# A minibinder against a bacterial SDR family oxidoreductase

## The starting interface

The target is a bacterial NAD(P)-dependent oxidoreductase of the SDR family, and the binder has 63 residues. All structures are computed, and each binding outcome is inferred from the modelled interface rather than measured.

Target sequence: MRRRGRGHVLAVTSMGGLMTVPGMSAYCGSKYALEGILEAVGKEVAGFGIHVTAIEPGSFRTDWAGRSMVRAKRSISDYDQLFDPIRAARQAASGNQLGDPAKAAAAVLTVLDSPEPPAHLVLGSDALRLVTTGRAAVDEDIRTWEELSRSTDFPDGAQIR

Starting design: DDDDDSLASFYRDPFIFVDRGDEVSIVIVIYIDHAKGRVRVTRLKANRKELEETLKEAIEFVT

Folding the sequences together gives this model.
């Protein structure tokens, strides 16, 4: 009975919600928006004992059943291209689909069992590398331009430091 | 062609709500199709193995 209130919201987003690639602006924009919503909602419901985890997978091999079309005849390693605008970019970079969906599901179960689950679960070594690289570039911009960023305060804003 | 649109319509953006129990969880999967403005909701009672399969399917669809 005391295990009630262990609600967990999972949303499958994408590494494209935490970093961008050329040619995928609309896709990444939609995933970034979802990431923002999930983070905010997670903060709002935390007091109720409800956890929110965004799952950010990289490229995963999938079972083609029900999704195969023209692309299946041209790509044995990735038959998702027809249903996902990012697929065209992934096909051009074929060989990057290293993820195993069964292992991803097991990782999510591990998170569900955790007493302190994360707000973000990045899945796949490709996703880790690309997200880490993209975020480092943002952090570098912030660091490099910090003085200019601080210069826009009213003179009496020093208490924020 | 048409199968392509149908699958994309129903399984594009899954949200999964899990209410954990000792042996059985209540799982709600919400699929949102922005292109067609449709929402599909599936509710199930799942043991651990069924929950794992549900998670795998959601991940496979997005990726």
């Amino acid at each position: 009975m005391r295990r009630r209130g262990r609600g967990h919201v999972l949303a499958v987003t994408s590494m494209g919600g935490l970093m961008t690639v050329p040619g995928m602006s609309a896709y990444c924009g939609s995933k970034y928006a979802l990431e923002g919503i999930l983070e905010a909602v997670g903060k709002e419901v935390a007091g109720f004992g409800i956890h929110v985890t965004a799952i950010e997978p990289g490229s995963f091999r999938t079972d083609w059943a029900g999704r195969s079309m023209v692309r299946a005849k041209r790509s044995i390693s990735d038959y998702d291209q027809l249903f996902d605008p990012i697929r065209a970019a992934r096909q051009a970079a074929s060989g990057n689909q290293l993820g195993d969906p069964a292992k991803a599901a097991a990782a999510v179960l591990t998170v569900l069992d955790s007493p302190e689950p994360p707000a973000h679960l990045v899945l796949g070594s490709d996703a880790l590398r690309l997200v880490t690289t993209g975020r480092a570039a943002v952090d570098e911009d912030i660091r490099t331009w910090e003085e200019l960023s601080r210069s826009t305060d009213f003179p009496d804003g020093a208490q924020i430091r | 062609d048409d199968d392509d649109d149908s699958l994309a319509s129903f399984y594009r953006d899954p949200f999964i709500f899990v209410d954990r129990g000792d042996e059985v969880s209540i799982v709600i999967v919400i699929y949102i199709d922005h292109a067609k403005g449709r929402v599909r909701v599936t509710r199930l009672k799942a043991n651990r193995k069924e929950l794992e399969e549900t998670l795998k399917e959601a991940i496979e669809f997005v990726t």

The binder's first strand pairs with a target strand, with P14, I16 and V18 making backbone hydrogen bonds to target V12, L10 and H8. Binder F15 rests on target A11 and L34, and binder D13 forms a salt bridge with target K31. The binder's helix lies along the target helix spanning P101 to D113, and its terminal T63 meets target P57 and F60.

Each variant is compared with the parent sequence, the best design up to that point.

## The helix and C-terminus

According to the prediction, L55I+T63Q binds better than the starting design. Binder I55 keeps leucine's contacts with target A105, V108 and L109 and adds L10. The longer amide side chain of binder Q63 allows hydrogen bonds to the backbone of target G58 and F60. The pose also shifts, bringing binder residues 10–12 against target Y27, S30 and K31, so the credit cannot be divided. Both changes are carried forward.

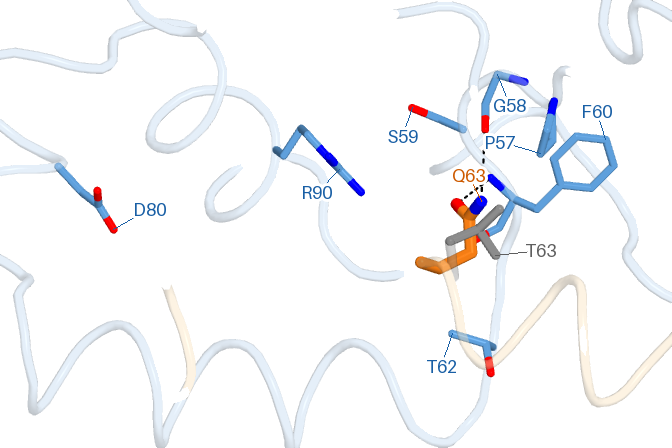
T63Q near target P57, G58, F60 and T62, with the old side chain gray, the new one orange and target residues blue. Dashes in these pictures mark polar contacts in a single prediction; a bond that most other predictions lack is treated as absent in the text.

For E52F+K56M+A58F, the computed call is worse binding. Binder F52 and M56 cover more of the target helix around A102 and A105, and F58 reaches target L10, A11 and V12. However, the pose moves and binder residues 10–12 lose their new contacts, which may outweigh the added hydrophobic packing.

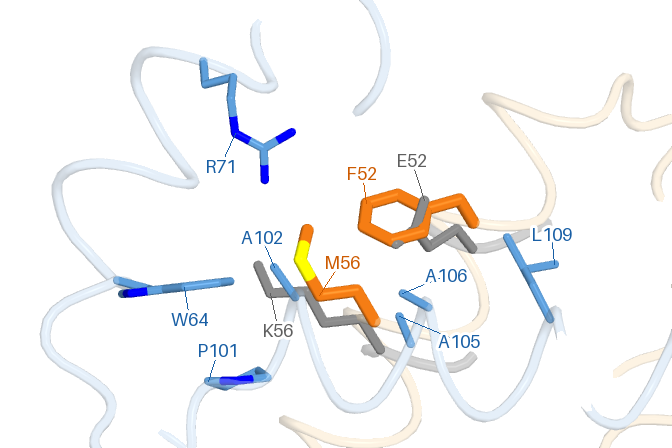
E52F+K56M near target P101, A102, A105 and L109, with the old binder laid onto the new pose.

The modelled interaction of R12Q+K56L+Q63N loses strength against the parent sequence. Binder residue 12 gives up its backbone hydrogen bond to target K31, and L56 trades target A102 for A105. Binder N63 still touches target F60 but makes no hydrogen bond there, plausibly because asparagine is one carbon shorter than glutamine.

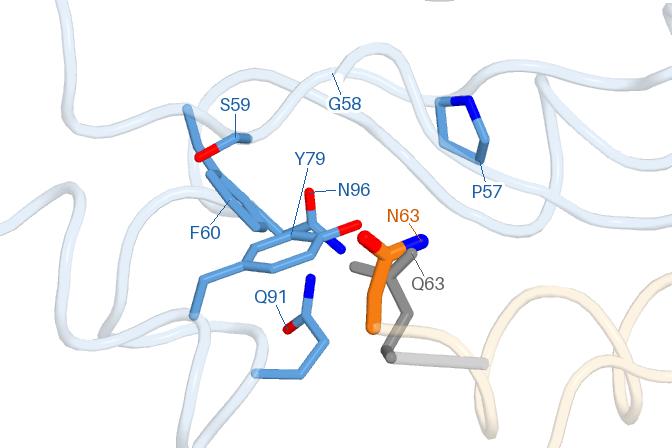
Q63N beside target P57, G58, S59 and F60.

## The strand and N-terminal loop

With L7R+D13T, predicted binding persists unchanged. Neither side chain at binder position 7 holds a steady contact. Binder T13 replaces the salt bridge to target K31 with a hydrogen bond and still lies against L34, suggesting that a charge is unnecessary here. Neither change is kept.

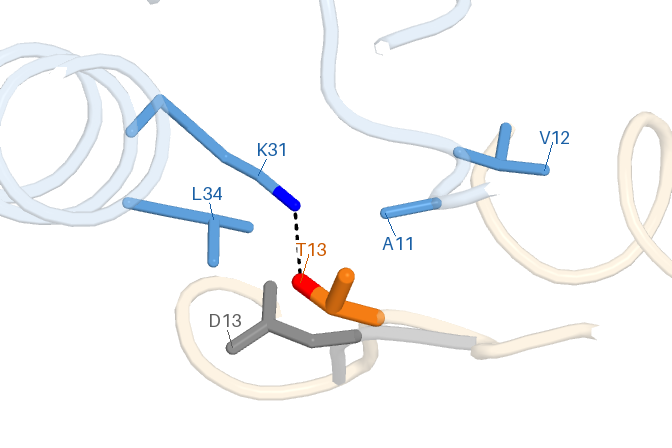
D13T with target A11, V12, K31 and L34.

D5W+F17E+D19M sharply reduces predicted target engagement. Binder W5 finds no stable partner, and M19 forfeits the aspartate's salt bridge to target R3. Binder E17 still meets target V9, but a carboxylate is probably a poor match for that nonpolar side chain. The shifted pose also costs contacts with target Y27 and K31.

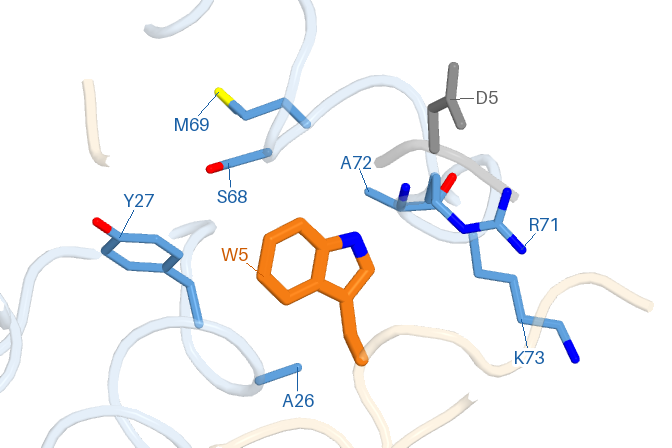
D5W near target Y27, R71 and A72, with the old binder laid onto the new pose.

Computed binding after D13T+P14V+S25F is better than that of the parent sequence. Binder T13 keeps target L34 without the salt bridge, V14 pairs with target V12 as proline did, and F25 makes no lasting target contact. The contacts do not explain the gain. D13T was part of a neutral variant earlier, which points toward the other changes, perhaps valine's greater preference for strands. All three are carried forward.

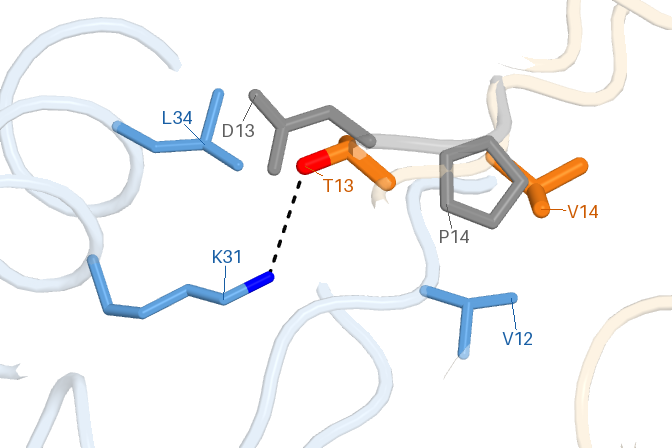
P14V+D13T with target V12, K31 and L34.

The prediction has Y11N+D19F+R20P binding better than the parent sequence. Binder N11 stays against target Y27 and adds hydrogen bonds to S30 and K31, so a small amide seems well suited to this polar spot. Binder F19 and P20 only graze the target near R6, and the salt bridge from position 20 to target D113 disappears. In the new pose, binder L7 reaches target R87 while F10 leaves target Y27. This variant becomes the parent sequence.

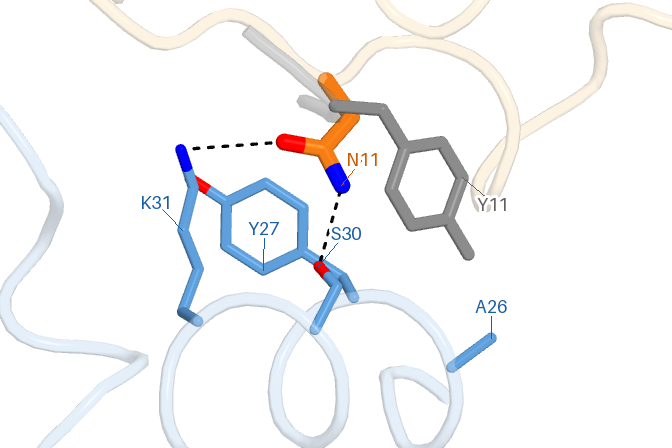
Y11N with target A26, Y27, S30 and K31.

For F10V+P20E, the computed call is no difference. Binder residue 10 moves from target W64 to S68, E20 has no consistent partner, and binder L7 leaves target R87. These peripheral contacts appear to count for little, and the parent sequence stands.

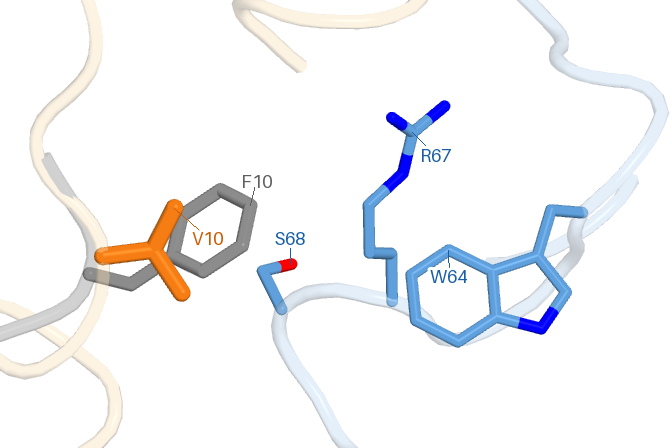
F10V near target W64, R67 and S68.

## The helix ends and the neighboring strand

The interaction modelled for E60P+F61I is far weaker than that of the parent sequence. Binder residue 60 leaves target T62 and P101 for V12, while residue 61, formerly just brushing target W64, now meets P101. Proline lacks the backbone NH that a helix uses and may distort this turn. The pose shifts, and binder N11 loses target Y27 and S30.

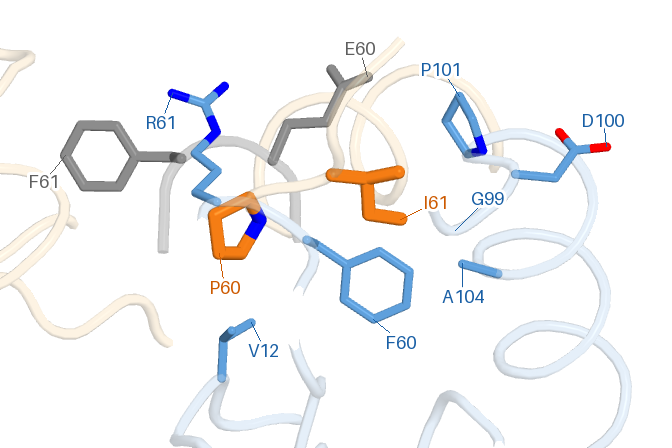
E60P+F61I near target V12, F60, P101 and A104.

With D1E+N11W+V14W, predicted binding deteriorates greatly. Binder residue 1 stays out of the interface. Binder W11 loses asparagine's contacts with target Y27, S30 and K31, and W14 no longer hydrogen-bonds to target V12. Binder I16 also comes off target L10, suggesting that one or both bulky rings disturb the strand pairing.

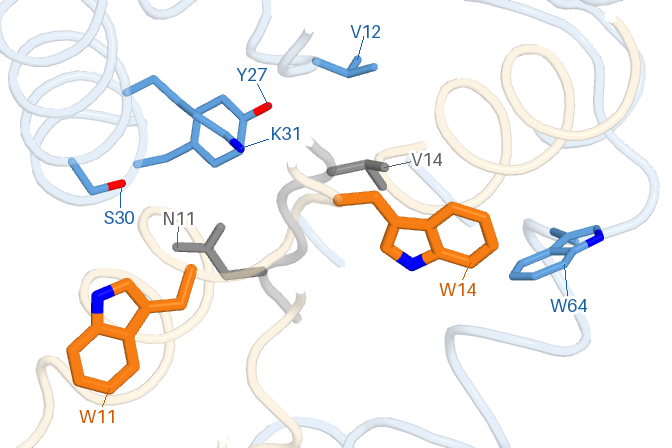
V14W+N11W near target V12, Y27, S30 and K31.

R48E+I55A+A58Y leaves modelled engagement far below that of the parent sequence. Binder E48 turns a salt bridge with target D113 into a meeting of negative charges. Binder A55 retains target A105 but no longer reaches V108 or L109, and Y58, despite its size, only skims target V12. Repulsion and lost packing probably both contribute.

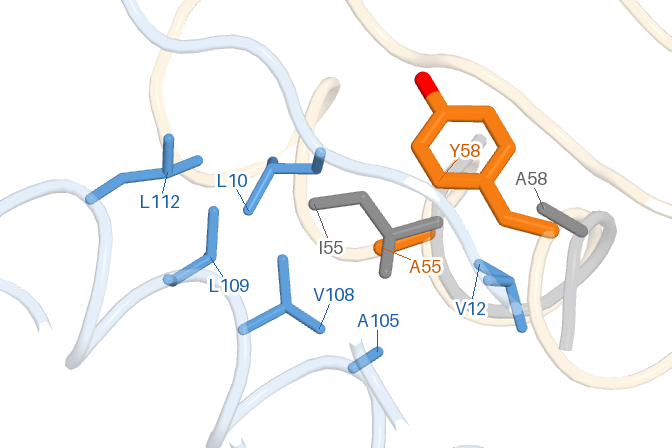
I55A+A58Y with target L10, V12, A105, V108 and L109.

Expected binding after L7M+E60S is on par with that of the parent sequence, which is retained. Binder M7 drops the contacts with target F83 and R87, while S60 leaves target T62 and scarcely reaches P101. This tolerance suggests that the earlier E60P+F61I loss involved more than removing glutamate.

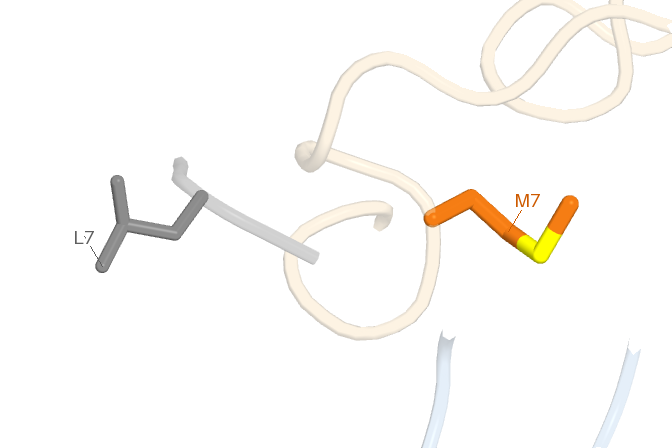
L7M with the old binder laid onto the new pose and no target residue close enough to be drawn.

According to the prediction, F10Y+E52K+K56E binds no differently from the parent sequence and is set aside. Binder Y10 leaves target W64 and lightly touches Y27. Binder K52 keeps target A105 and L109, adding A106 and a hydrogen bond to the A102 backbone, while E56 retains target P101 and A102. Both helix positions accept reversed charges, probably because they pack through their aliphatic stems.

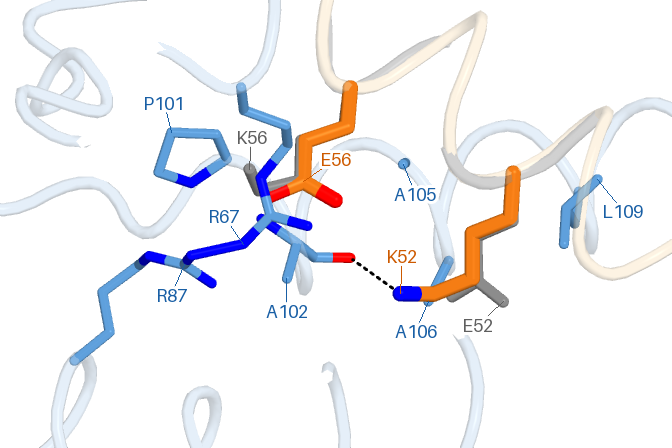
E52K+K56E along target P101, A102, A105 and L109, with the old binder laid onto the new pose.

## The hydrophobic contacts and their rim

For F17Y+I59L, the computed call is no difference, and neither change is kept. Binder Y17 preserves an aromatic ring against target V9. Binder L59 holds target V12 and A104 and adds F60 and A105, while binder E60 slips off target T62. Both sites seem to accept a similar hydrophobic side chain.

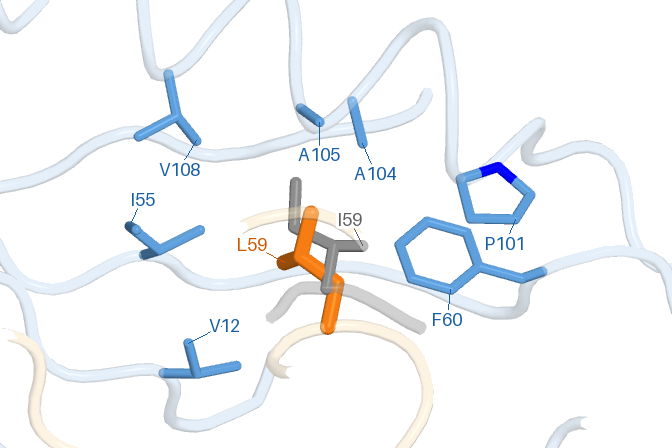
I59L among target V12, F60, A104 and A105.

The modelled interaction of F19D+F61Y keeps the strength of the parent sequence, which stays in place. Binder residue 19 remains marginal near target R6, and residue 61 loses only a faint contact with target W64. This reversion suggests that D19F contributed little to the earlier gain.

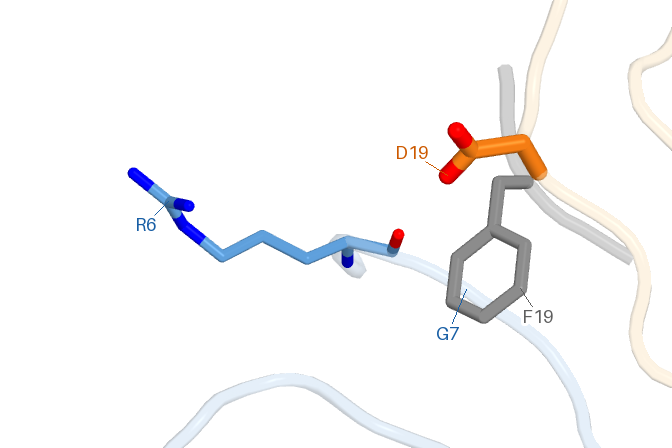
F19D beside target R6 and G7.

With F15S+I55L, predicted binding deteriorates. Binder S15 loses the ring's packing against target A11 and L34, and binder T13 loses a hydrogen bond to target K31. Binder L55 meets target A105, V108 and L109 just as isoleucine does. Removing the ring is the likelier cause, although a preference for isoleucine cannot be excluded.

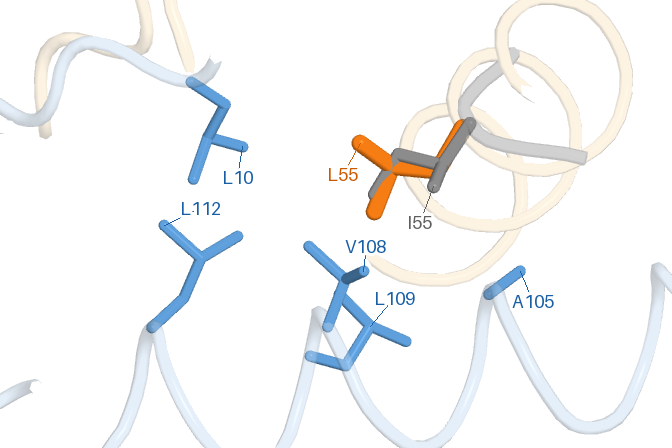
I55L with target L10, A105, V108 and L109.

F10L+P20R+Q63N reduces computed engagement relative to the parent sequence. Binder L10 loses target W64, and R20 approaches target D113 without restoring the salt bridge. Binder N63 still hydrogen-bonds to target G58 but loses the bond to F60 and the contact with T62. Both Q63N variants fare worse, while other changes at positions 10 and 20 were tolerated, which implicates the shorter amide.

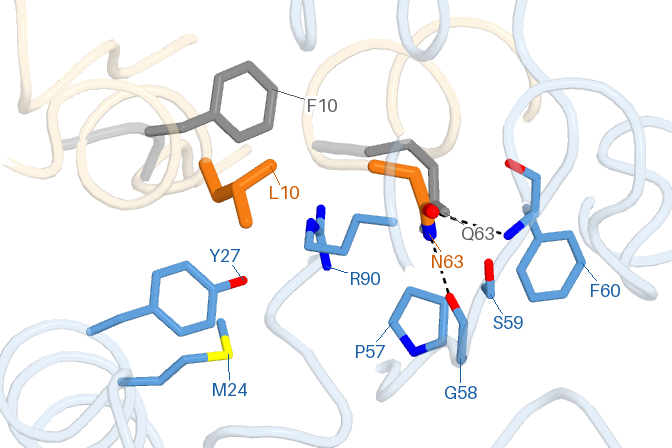
Q63N+F10L near target Y27, P57, G58 and F60.

## The complex as a whole

The best design carries Y11N+D13T+P14V+D19F+R20P+S25F+L55I+T63Q. It is predicted to bind far better than the starting design, and its interface is modelled with confidence.

Final design: DDDDDSLASFNRTVFIFVFPGDEVFIVIVIYIDHAKGRVRVTRLKANRKELEETIKEAIEFVQ

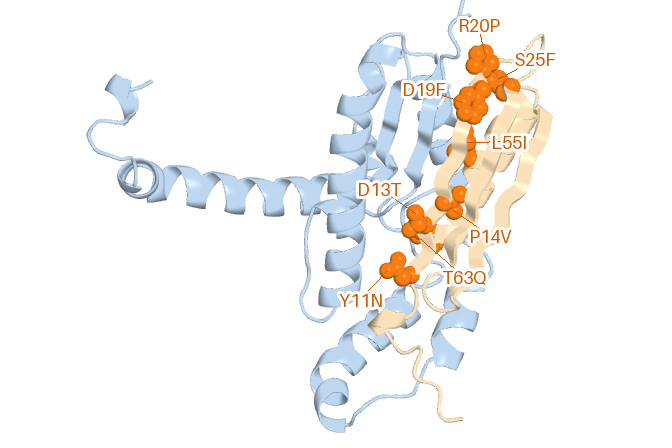
The whole final complex, with the target pale blue, the binder pale orange and side chains that differ from the start as orange spheres.

The predictions favor a binder that pairs strand positions 14, 16 and 18 with target V12, L10 and H8, with a compact valine at 14 and aromatic rings at 15 and 17 against target L34 and V9. Small polar side chains at binder positions 11 and 13 suit target S30 and K31. On the binder helix, they favor branched hydrophobic residues at 51, 55 and 59 along target A104 to L109, arginine at 48 opposite target D113, and glutamine at 63 reaching the backbone of target G58 and F60. Binder positions 7, 10, 19 and 20 appear permissive, and 52 and 56 tolerate swapped charges.

Because changes were made in groups, the warnings are inferences. The predictions disfavor tryptophan at binder positions 11 and 14, acidic residues at 17 and 48, very small side chains at 15 and 55, large rings at 58, proline at 60 and asparagine at 63.